# Mutations in a minibinder against a Fervidicoccus fontis AAA family ATPase

Target sequence, possibly one domain of the ATPase: MSKMKKIFIITGTPGTGKTTILKNLEKELKENALMIDAGELAIKEDLIFAYDCLRKSLVIDIEALKEEINKIIELASEDLIVISSHYPCIADKNKVERVIVLRTSPEKLYDRLKNRGWEKRKIEENIDSEELSVILLEAKSCYGNKVIEINTDDDIATTMKKIFEALL

Starting binder, 75 residues: RRFREFQFADLSEEEMKEIALRRLEELIAEAEGDPERVAELTRELEAVRAGEIEGLIHPGNRRAASEFEAFLERQ

This is the structural model for those sequences.
């Protein structure tokens, strides 16, 4: 008899709060949940296929990453698994309980990426992507009605309340 | 598709280049026995280290090659 696991994906445009939220969940849930950062996993497992010097980005082998995530899910002892990923379609649809797409207003997203020292052109590309709902549409294409949106404009305490309600 | 660009907010350009350099060194080791290929890859490695490379640094994985070419065509 297989153990039932609840798997959640947190995704969103860079600067919408994925890393901060994952760190806060780790503090609150500790050993009761397994946290997976898909980007960090790709680097750790040497799944980088190329570096794009023009876009200054890493190209990841998504099929290999999905296989690695599936192995982690199958071996995990935790009943709750939270995956943070820029690209939403990183796990099998039938294994995923819910997908949370983080949304941030263009003004706040600009300020957050500027404060990280990102180049103006790269910031503007990500603002355009967020305004066009690129990540949301990608998530819906893979997971359908399992997708919900959570706005991250408010302070972290308010945001975490919304996140915990979504995990229920 | 099979390949996707990821944005890494916590990595500098130098850190991303270092990851690519490790991959290039692996390709050079795998090309042992093909001196022309080794020479080509070594020149690329040196150009990346000197900050002269513009374009893609990618593996010689044969299984992924056609899918990677399709990814490039969409760019």
């Amino acid at each position: 008899m297989s153990k039932m696991k609840k798997i959640f994906i947190i995704t969103g445009t860079p600067g919408t709060g994925k890393t901060t939220i994952l760190k806060n969940l780790e503090k609150e849930l500790k050993e009761n949940a397994l946290m997976i950062d898909a980007g960090e996993l790709a680097i750790k497992e040497d799944l980088i296929f190329a570096y794009d010097c023009l876009r200054k980005s890493l190209v990841i082998d998504i099929e290999a990453l999905k296989e690695e995530i599936n192995k982690i899910i199958e071996l995990a002892s935790e009943d709750l698994i939270v995956i943070s990923s820029h690209y939403p379609c990183i796990a099998d649809k039938n294994k995923v309980e819910r997908v949370i797409v983080l949304r941030t207003s263009p003004e706040k997203l600009y300020d957050r990426l500027k404060n990280r020292g990102w180049e103006k052109r790269k910031i503007e590309e990500n603002i355009d992507s967020e305004e066009l709902s690129v990540i949301l549409l990608e998530a819906k294409s893979c997971y359908g009605n399992k997708v919900i949106e959570i706005n991250t404009d408010d302070d972290i305490a308010t945001t975490m309340k919304k996140i915990f309600e979504a995990l229920l | 598709r099979r390949f996707r660009e990821f944005q890494f907010a916590d990595l500098s350009e130098e850190e991303m280049k270092e990851i690519a350099l490790r991959r290039l060194e692996e390709l050079i080791a795998e090309a042992e026995g093909d001196p022309e290929r080794v020479a080509e890859l070594t020149r690329e490695l040196e150009a990346v280290r000197a900050g002269e490379i513009e374009g893609l640094i990618h593996p010689g994985n044969r299984r992924a090659a056609s899918e990677f070419e399709a990814f490039l065509e969409r760019q």

The site covered the target's strand residues Phe49 to Asp52 and Lys56 to Asp61, neighbouring helices, and loops bearing Gly15, Asp46, Cys53 and His86. Nothing here was measured: all structures and binding outcomes are predictions.

## R4Y and F6W

The R4Y/F6W mutant was predicted to bind more tightly than the starting binder, which had no reliable pose. Binder Tyr4 made a backbone hydrogen bond with target Ile60 and packed against Ile62, His86 and Tyr87. Binder Trp6 paired its backbone with target Leu58 and nestled among Ala38, Gly39, Ile60, Ile62, Leu65, Ser85, His86 and Tyr87. The rings plausibly suited this largely nonpolar pocket, though their contributions were not separated. This mutant became the parent sequence.

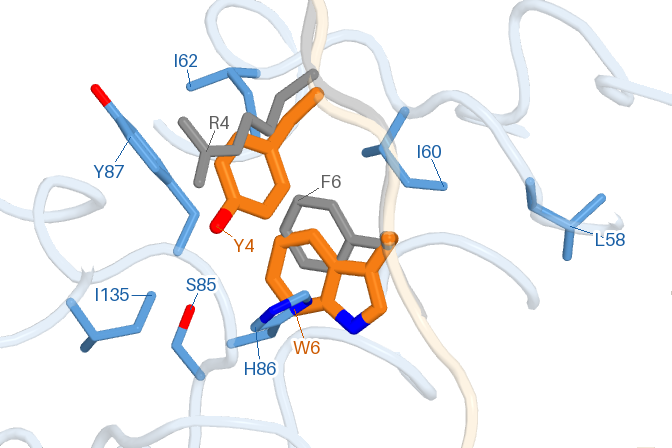
R4Y and F6W near target Ile60, His86 and Tyr87, with old side chains gray, new ones orange and target residues blue. Throughout, dashed lines are the polar contacts of just the one model drawn; some don't hold up in repeat predictions, and the text doesn't count them.

## A9D

With A9D, the modelled hold on the target tightened. Binder Ala9 had only rested against target Arg116, whereas aspartate formed salt bridges with Lys18 and Arg116 and hydrogen-bonded to the Gly15 backbone. A carboxylate apparently complemented this basic spot, and A9D was kept.

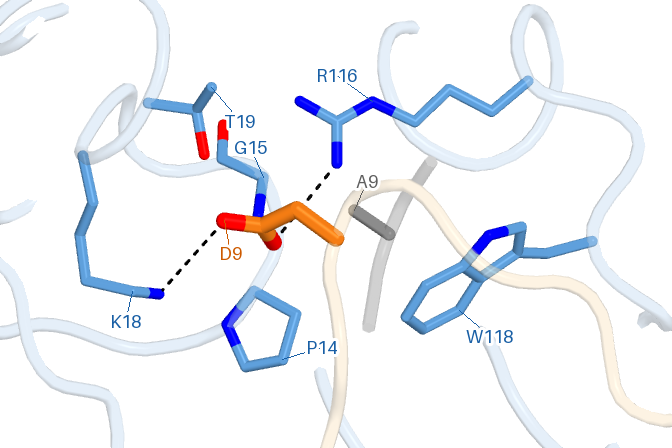
A9D beside target Gly15, Lys18 and Arg116.

## W6V and E13L

W6V with E13L left the predicted hold far looser than the parent sequence's. No reliable pose remained. The binder had given up its pocket-filling tryptophan and a helix glutamate lying against target Lys56, and this mutant alone could not apportion the blame.

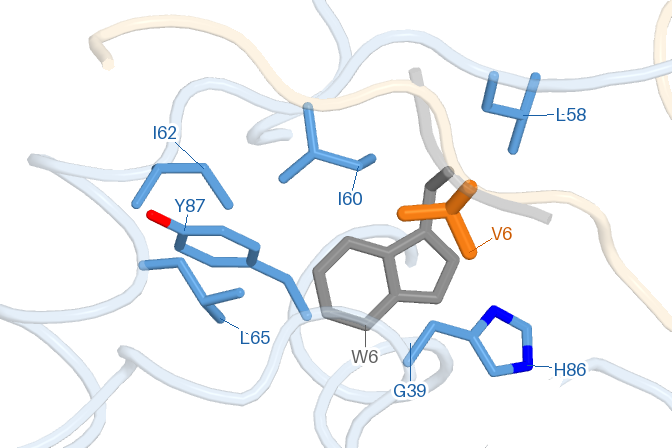
W6V near target Leu58, Ile60 and His86.

## W6V

The W6V mutant was expected to bind less tightly than the parent sequence. Valine preserved the backbone bond to target Leu58 but packed only against Ile60 and His86, probably leaving much of the pocket empty. Binder Gln7 also shifted from target Pro14 and His86 toward Trp118, Lys122 and Asn126.

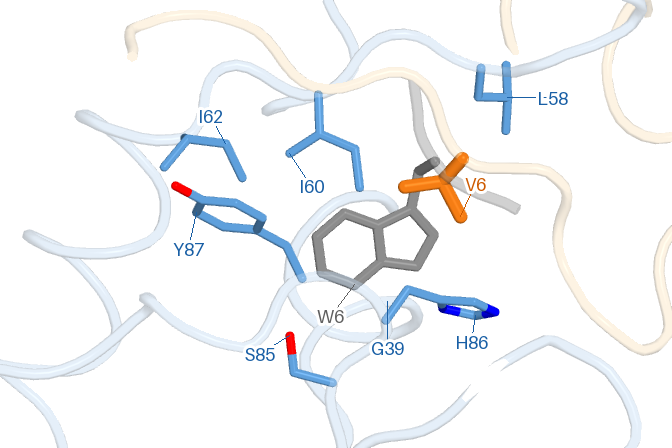
W6V with target Gly39, Ile60, Ile62 and His86.

## E13L

With E13L, the computed hold was essentially unchanged. Leucine still touched target Lys56, added Cys53 and removed a like charge near Glu119. Binder Asp9, however, lost its links to target Gly15 and Lys18, perhaps offsetting any gain. E13L was not kept. Neither it nor W6V alone had reproduced their large joint loss.

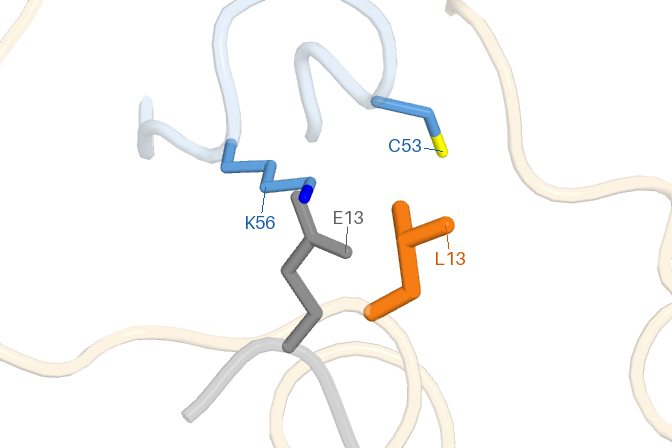
E13L near target Cys53 and Lys56, with the old binder laid onto the new pose.

## Y4R, E5V, W6F and E13P

These four mutations left the predicted hold much looser. The model no longer settled on a pose. Besides reverting binder positions 4 and 6, they removed Glu5's salt bridge to target Arg55 and hydrogen bond to Ser57, and put proline into a binder helix. Any of these could have contributed.

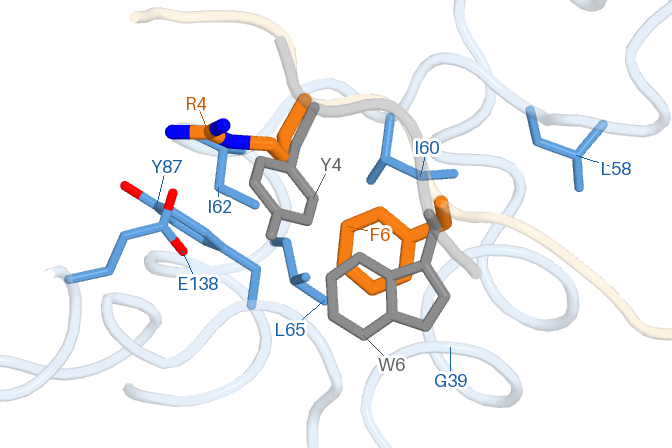
W6F and Y4R near target Ile60, Ile62 and Tyr87.

## D9F

The D9F mutant was predicted to bind far less tightly than the parent sequence, and could not be placed reliably. Phenylalanine had no charge to offer target Lys18 and Arg116, and its bulk may have crowded that polar spot.

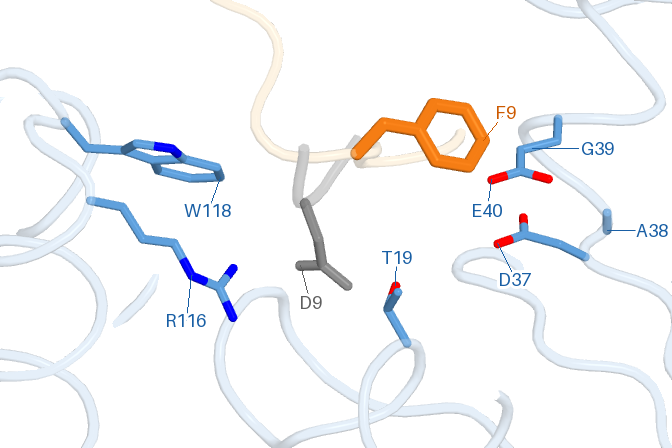
D9F near target Thr19, Arg116 and Trp118, with the mutant laid onto the earlier design's pose.

## W6L and D9E

With W6L and D9E, the modelled hold loosened sharply and the pose became uncertain. Leucine offered less surface to the pocket around target Ile60, while glutamate kept the charge but carried it one methylene farther out. Either might have spoiled the fit.

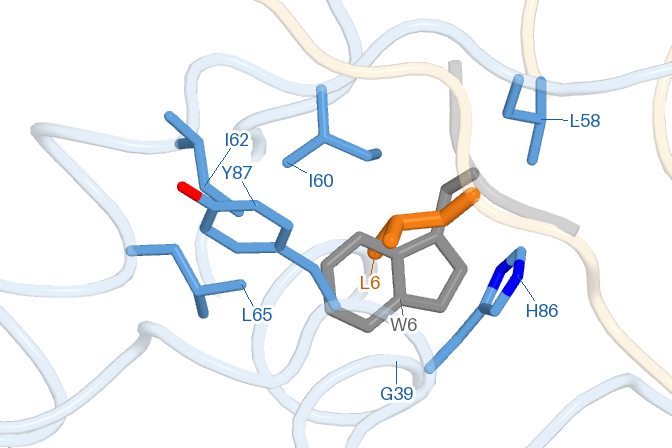
W6L beside target Leu58, Ile60 and Ile62.

## E52A

E52A left the computed hold about as it was. Binder Glu52 had no persistent target contact, and alanine merely grazed target Cys53, suggesting a peripheral position. The parent sequence stood.

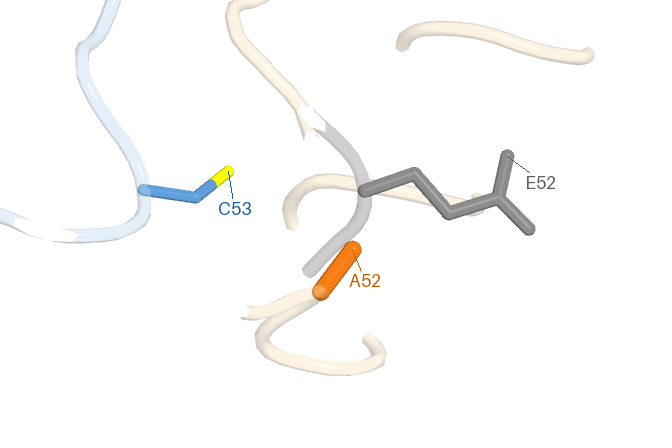
E52A next to target Cys53.

## D9Y

The D9Y mutant was expected to bind much less tightly than the parent sequence. Like D9F, it lacked a dependable pose. Tyrosine's hydroxyl apparently could not replace a compact carboxylate between target Lys18 and Arg116. The much smaller Ala9 had allowed a pose, so size probably mattered as well as charge.

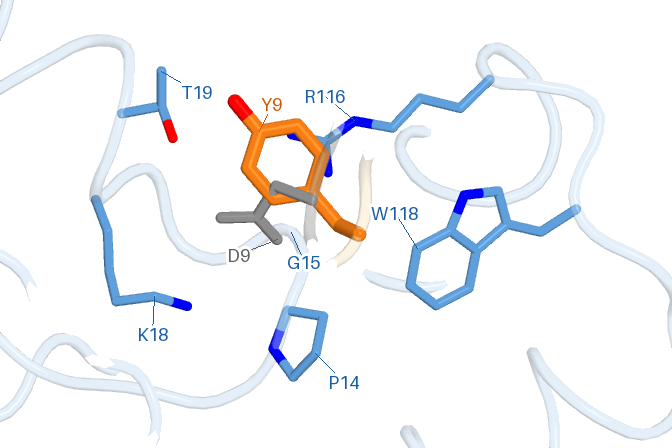
D9Y near target Gly15, Lys18 and Arg116, with the mutant laid onto the earlier design's pose.

## Q7A

With Q7A, the predicted hold loosened. Alanine retained glutamine's contact with target Pro14 and its backbone hydrogen bond to His86, but no longer packed against that histidine. Binder Glu5 also lost its bond to target Ser57. The longer side chain may have helped seat this loop.

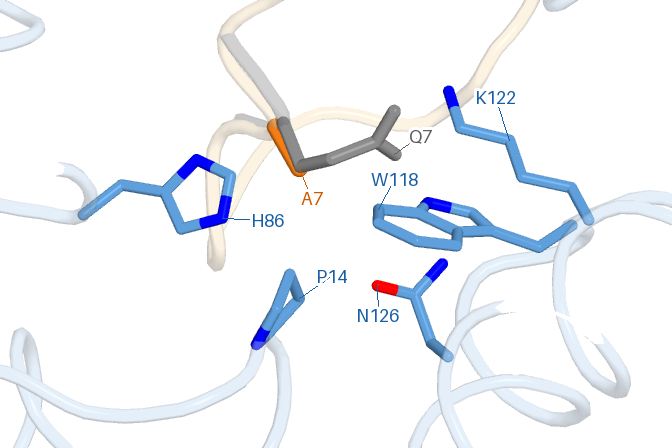
Q7A beside target Pro14 and His86.

## W6F and F8P

W6F with F8P left the modelled hold far looser. Binder Phe6 kept the backbone bond to target Leu58 but packed only on Gly39, Leu58 and Ile60. Binder Phe8 had covered target Gly39, Ile43 and Leu58, whereas proline reached just Leu58, and binder Gln7 slipped off Pro14 and His86. Reduced nonpolar burial and proline's backbone restriction were plausible, unseparated causes.

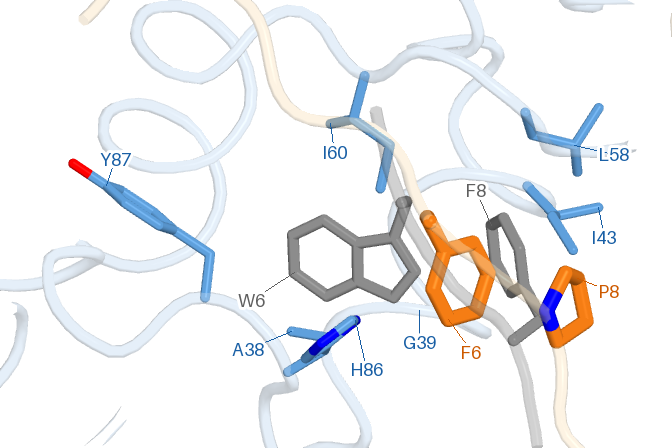
W6F and F8P near target Gly39, Ile43, Leu58 and Ile60.

## R2N

The R2N mutant was predicted to bind less tightly than the parent sequence. Asparagine maintained the backbone bond with target Ile62 but lost arginine's packing and salt bridges with Asp61 and Glu63. This acidic pair seemed to favor a long, positive side chain.

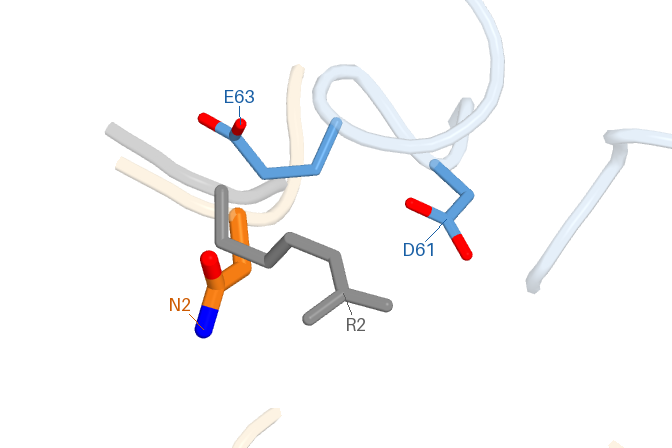
R2N facing target Asp61 and Glu63.

## I53G

With I53G, the computed hold tightened. Binder Ile53 had only brushed target Cys53 and Leu54, whereas glycine formed a backbone hydrogen bond with Cys53. Its conformational freedom may have let the loop approach the target's main chain. Elsewhere, binder Asp9 gained packing on target Arg116, while binder Pro59 left target Phe49. I53G joined the parent sequence.

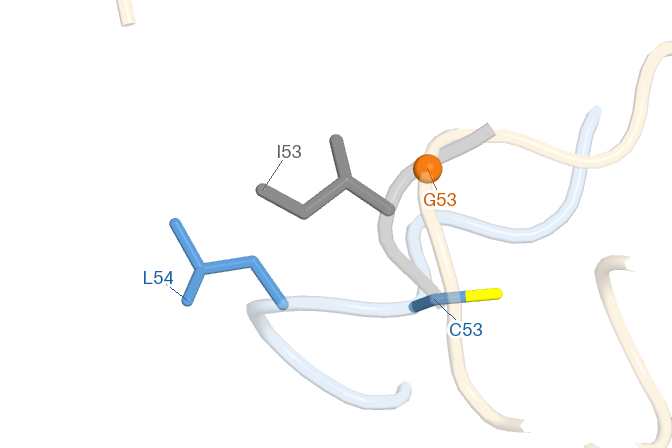
I53G beside target Cys53 and Leu54.

## L27K, E54I, I57V and H58N

This combination left the predicted hold tighter than the parent sequence's. Binder Leu27 had made no lasting contact, but lysine formed a salt bridge with target Asp46. Binder Ile54 packed on target Asp52, where glutamate had only skimmed Tyr51. Binder Val57 lost isoleucine's packing on target Phe49 but kept the backbone bond to it and contacts with Ile48 and Ala50.

Binder Asn58 exchanged histidine's packing on target Phe49 for hydrogen bonds to Asp46 and the backbones of Asp46, Ile48 and Phe49. Better polar pairing around Asp46 may explain the gain, though no mutation was isolated. All four were carried forward.

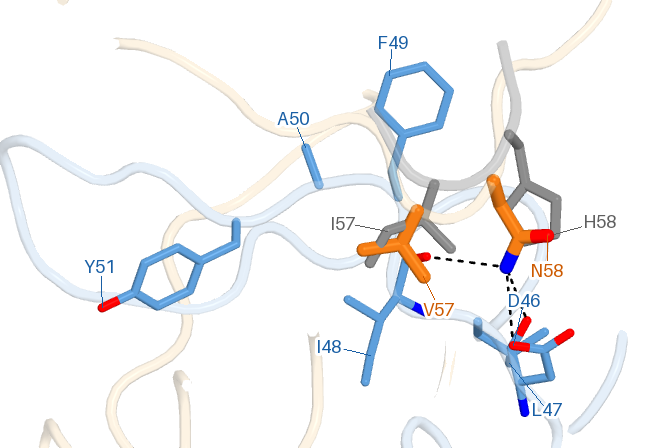
I57V and H58N along target Asp46, Ile48, Phe49 and Ala50.

## W6V in the updated parent sequence

Here the W6V mutant was again expected to bind less tightly than the parent sequence. Valine kept the backbone bond to target Leu58, but tryptophan's broad packing shrank to Ile60 alone. The gains elsewhere apparently had not removed the need to fill this pocket, so Trp6 stayed.

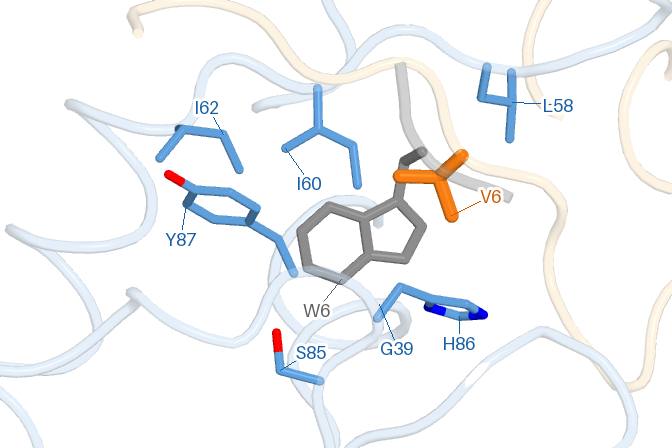
W6V among target Leu58, Ile60, His86 and Tyr87.

## What the predictions favored

The best design combined R4Y, F6W, A9D, L27K, I53G, E54I, I57V and H58N. It had a confidently modelled interface and was predicted to bind far better than the starting binder.

Final sequence: RRFYEWQFDDLSEEEMKEIALRRLEEKIAEAEGDPERVAELTRELEAVRAGEGIGLVNPGNRRAASEFEAFLERQ

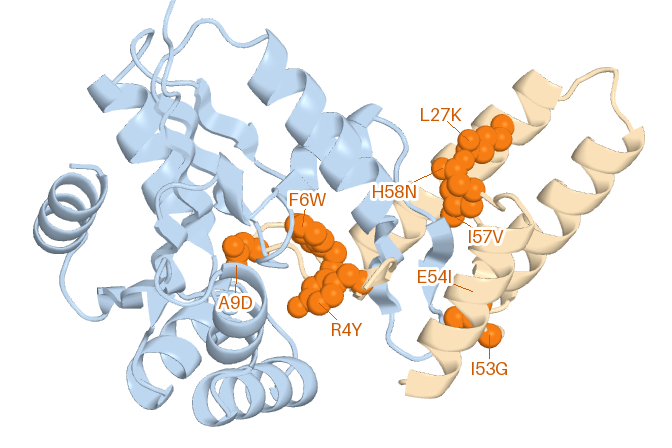
The final complex, with the target pale blue, the binder pale orange and side chains differing from the start as orange spheres.

The predictions favored a binder whose backbone paired with target Leu58, Ile60 and Ile62, with tryptophan at position 6 filling the adjoining pocket and aromatic Tyr4 and Phe8 packing alongside. They also favored binder Arg2 against target Asp61 and Glu63, binder Gln7 against His86, and a compact acid at binder position 9 between target Lys18 and Arg116.

A second stretch paired with the target backbone from Phe49 to Cys53, helped by glycine at binder position 53. Binder Lys27 and Asn58 supplied charge and hydrogen bonds to target Asp46, though they were favored only as part of a group. Binder positions 13 and 52 tolerated leucine and alanine, respectively.

The predictions argued against shrinking binder Trp6 or Gln7, removing Arg2's charge, or placing an aromatic ring at position 9. Proline at position 8 or 13 appeared only in combinations predicted to bind much more weakly, so its own cost remained uncertain.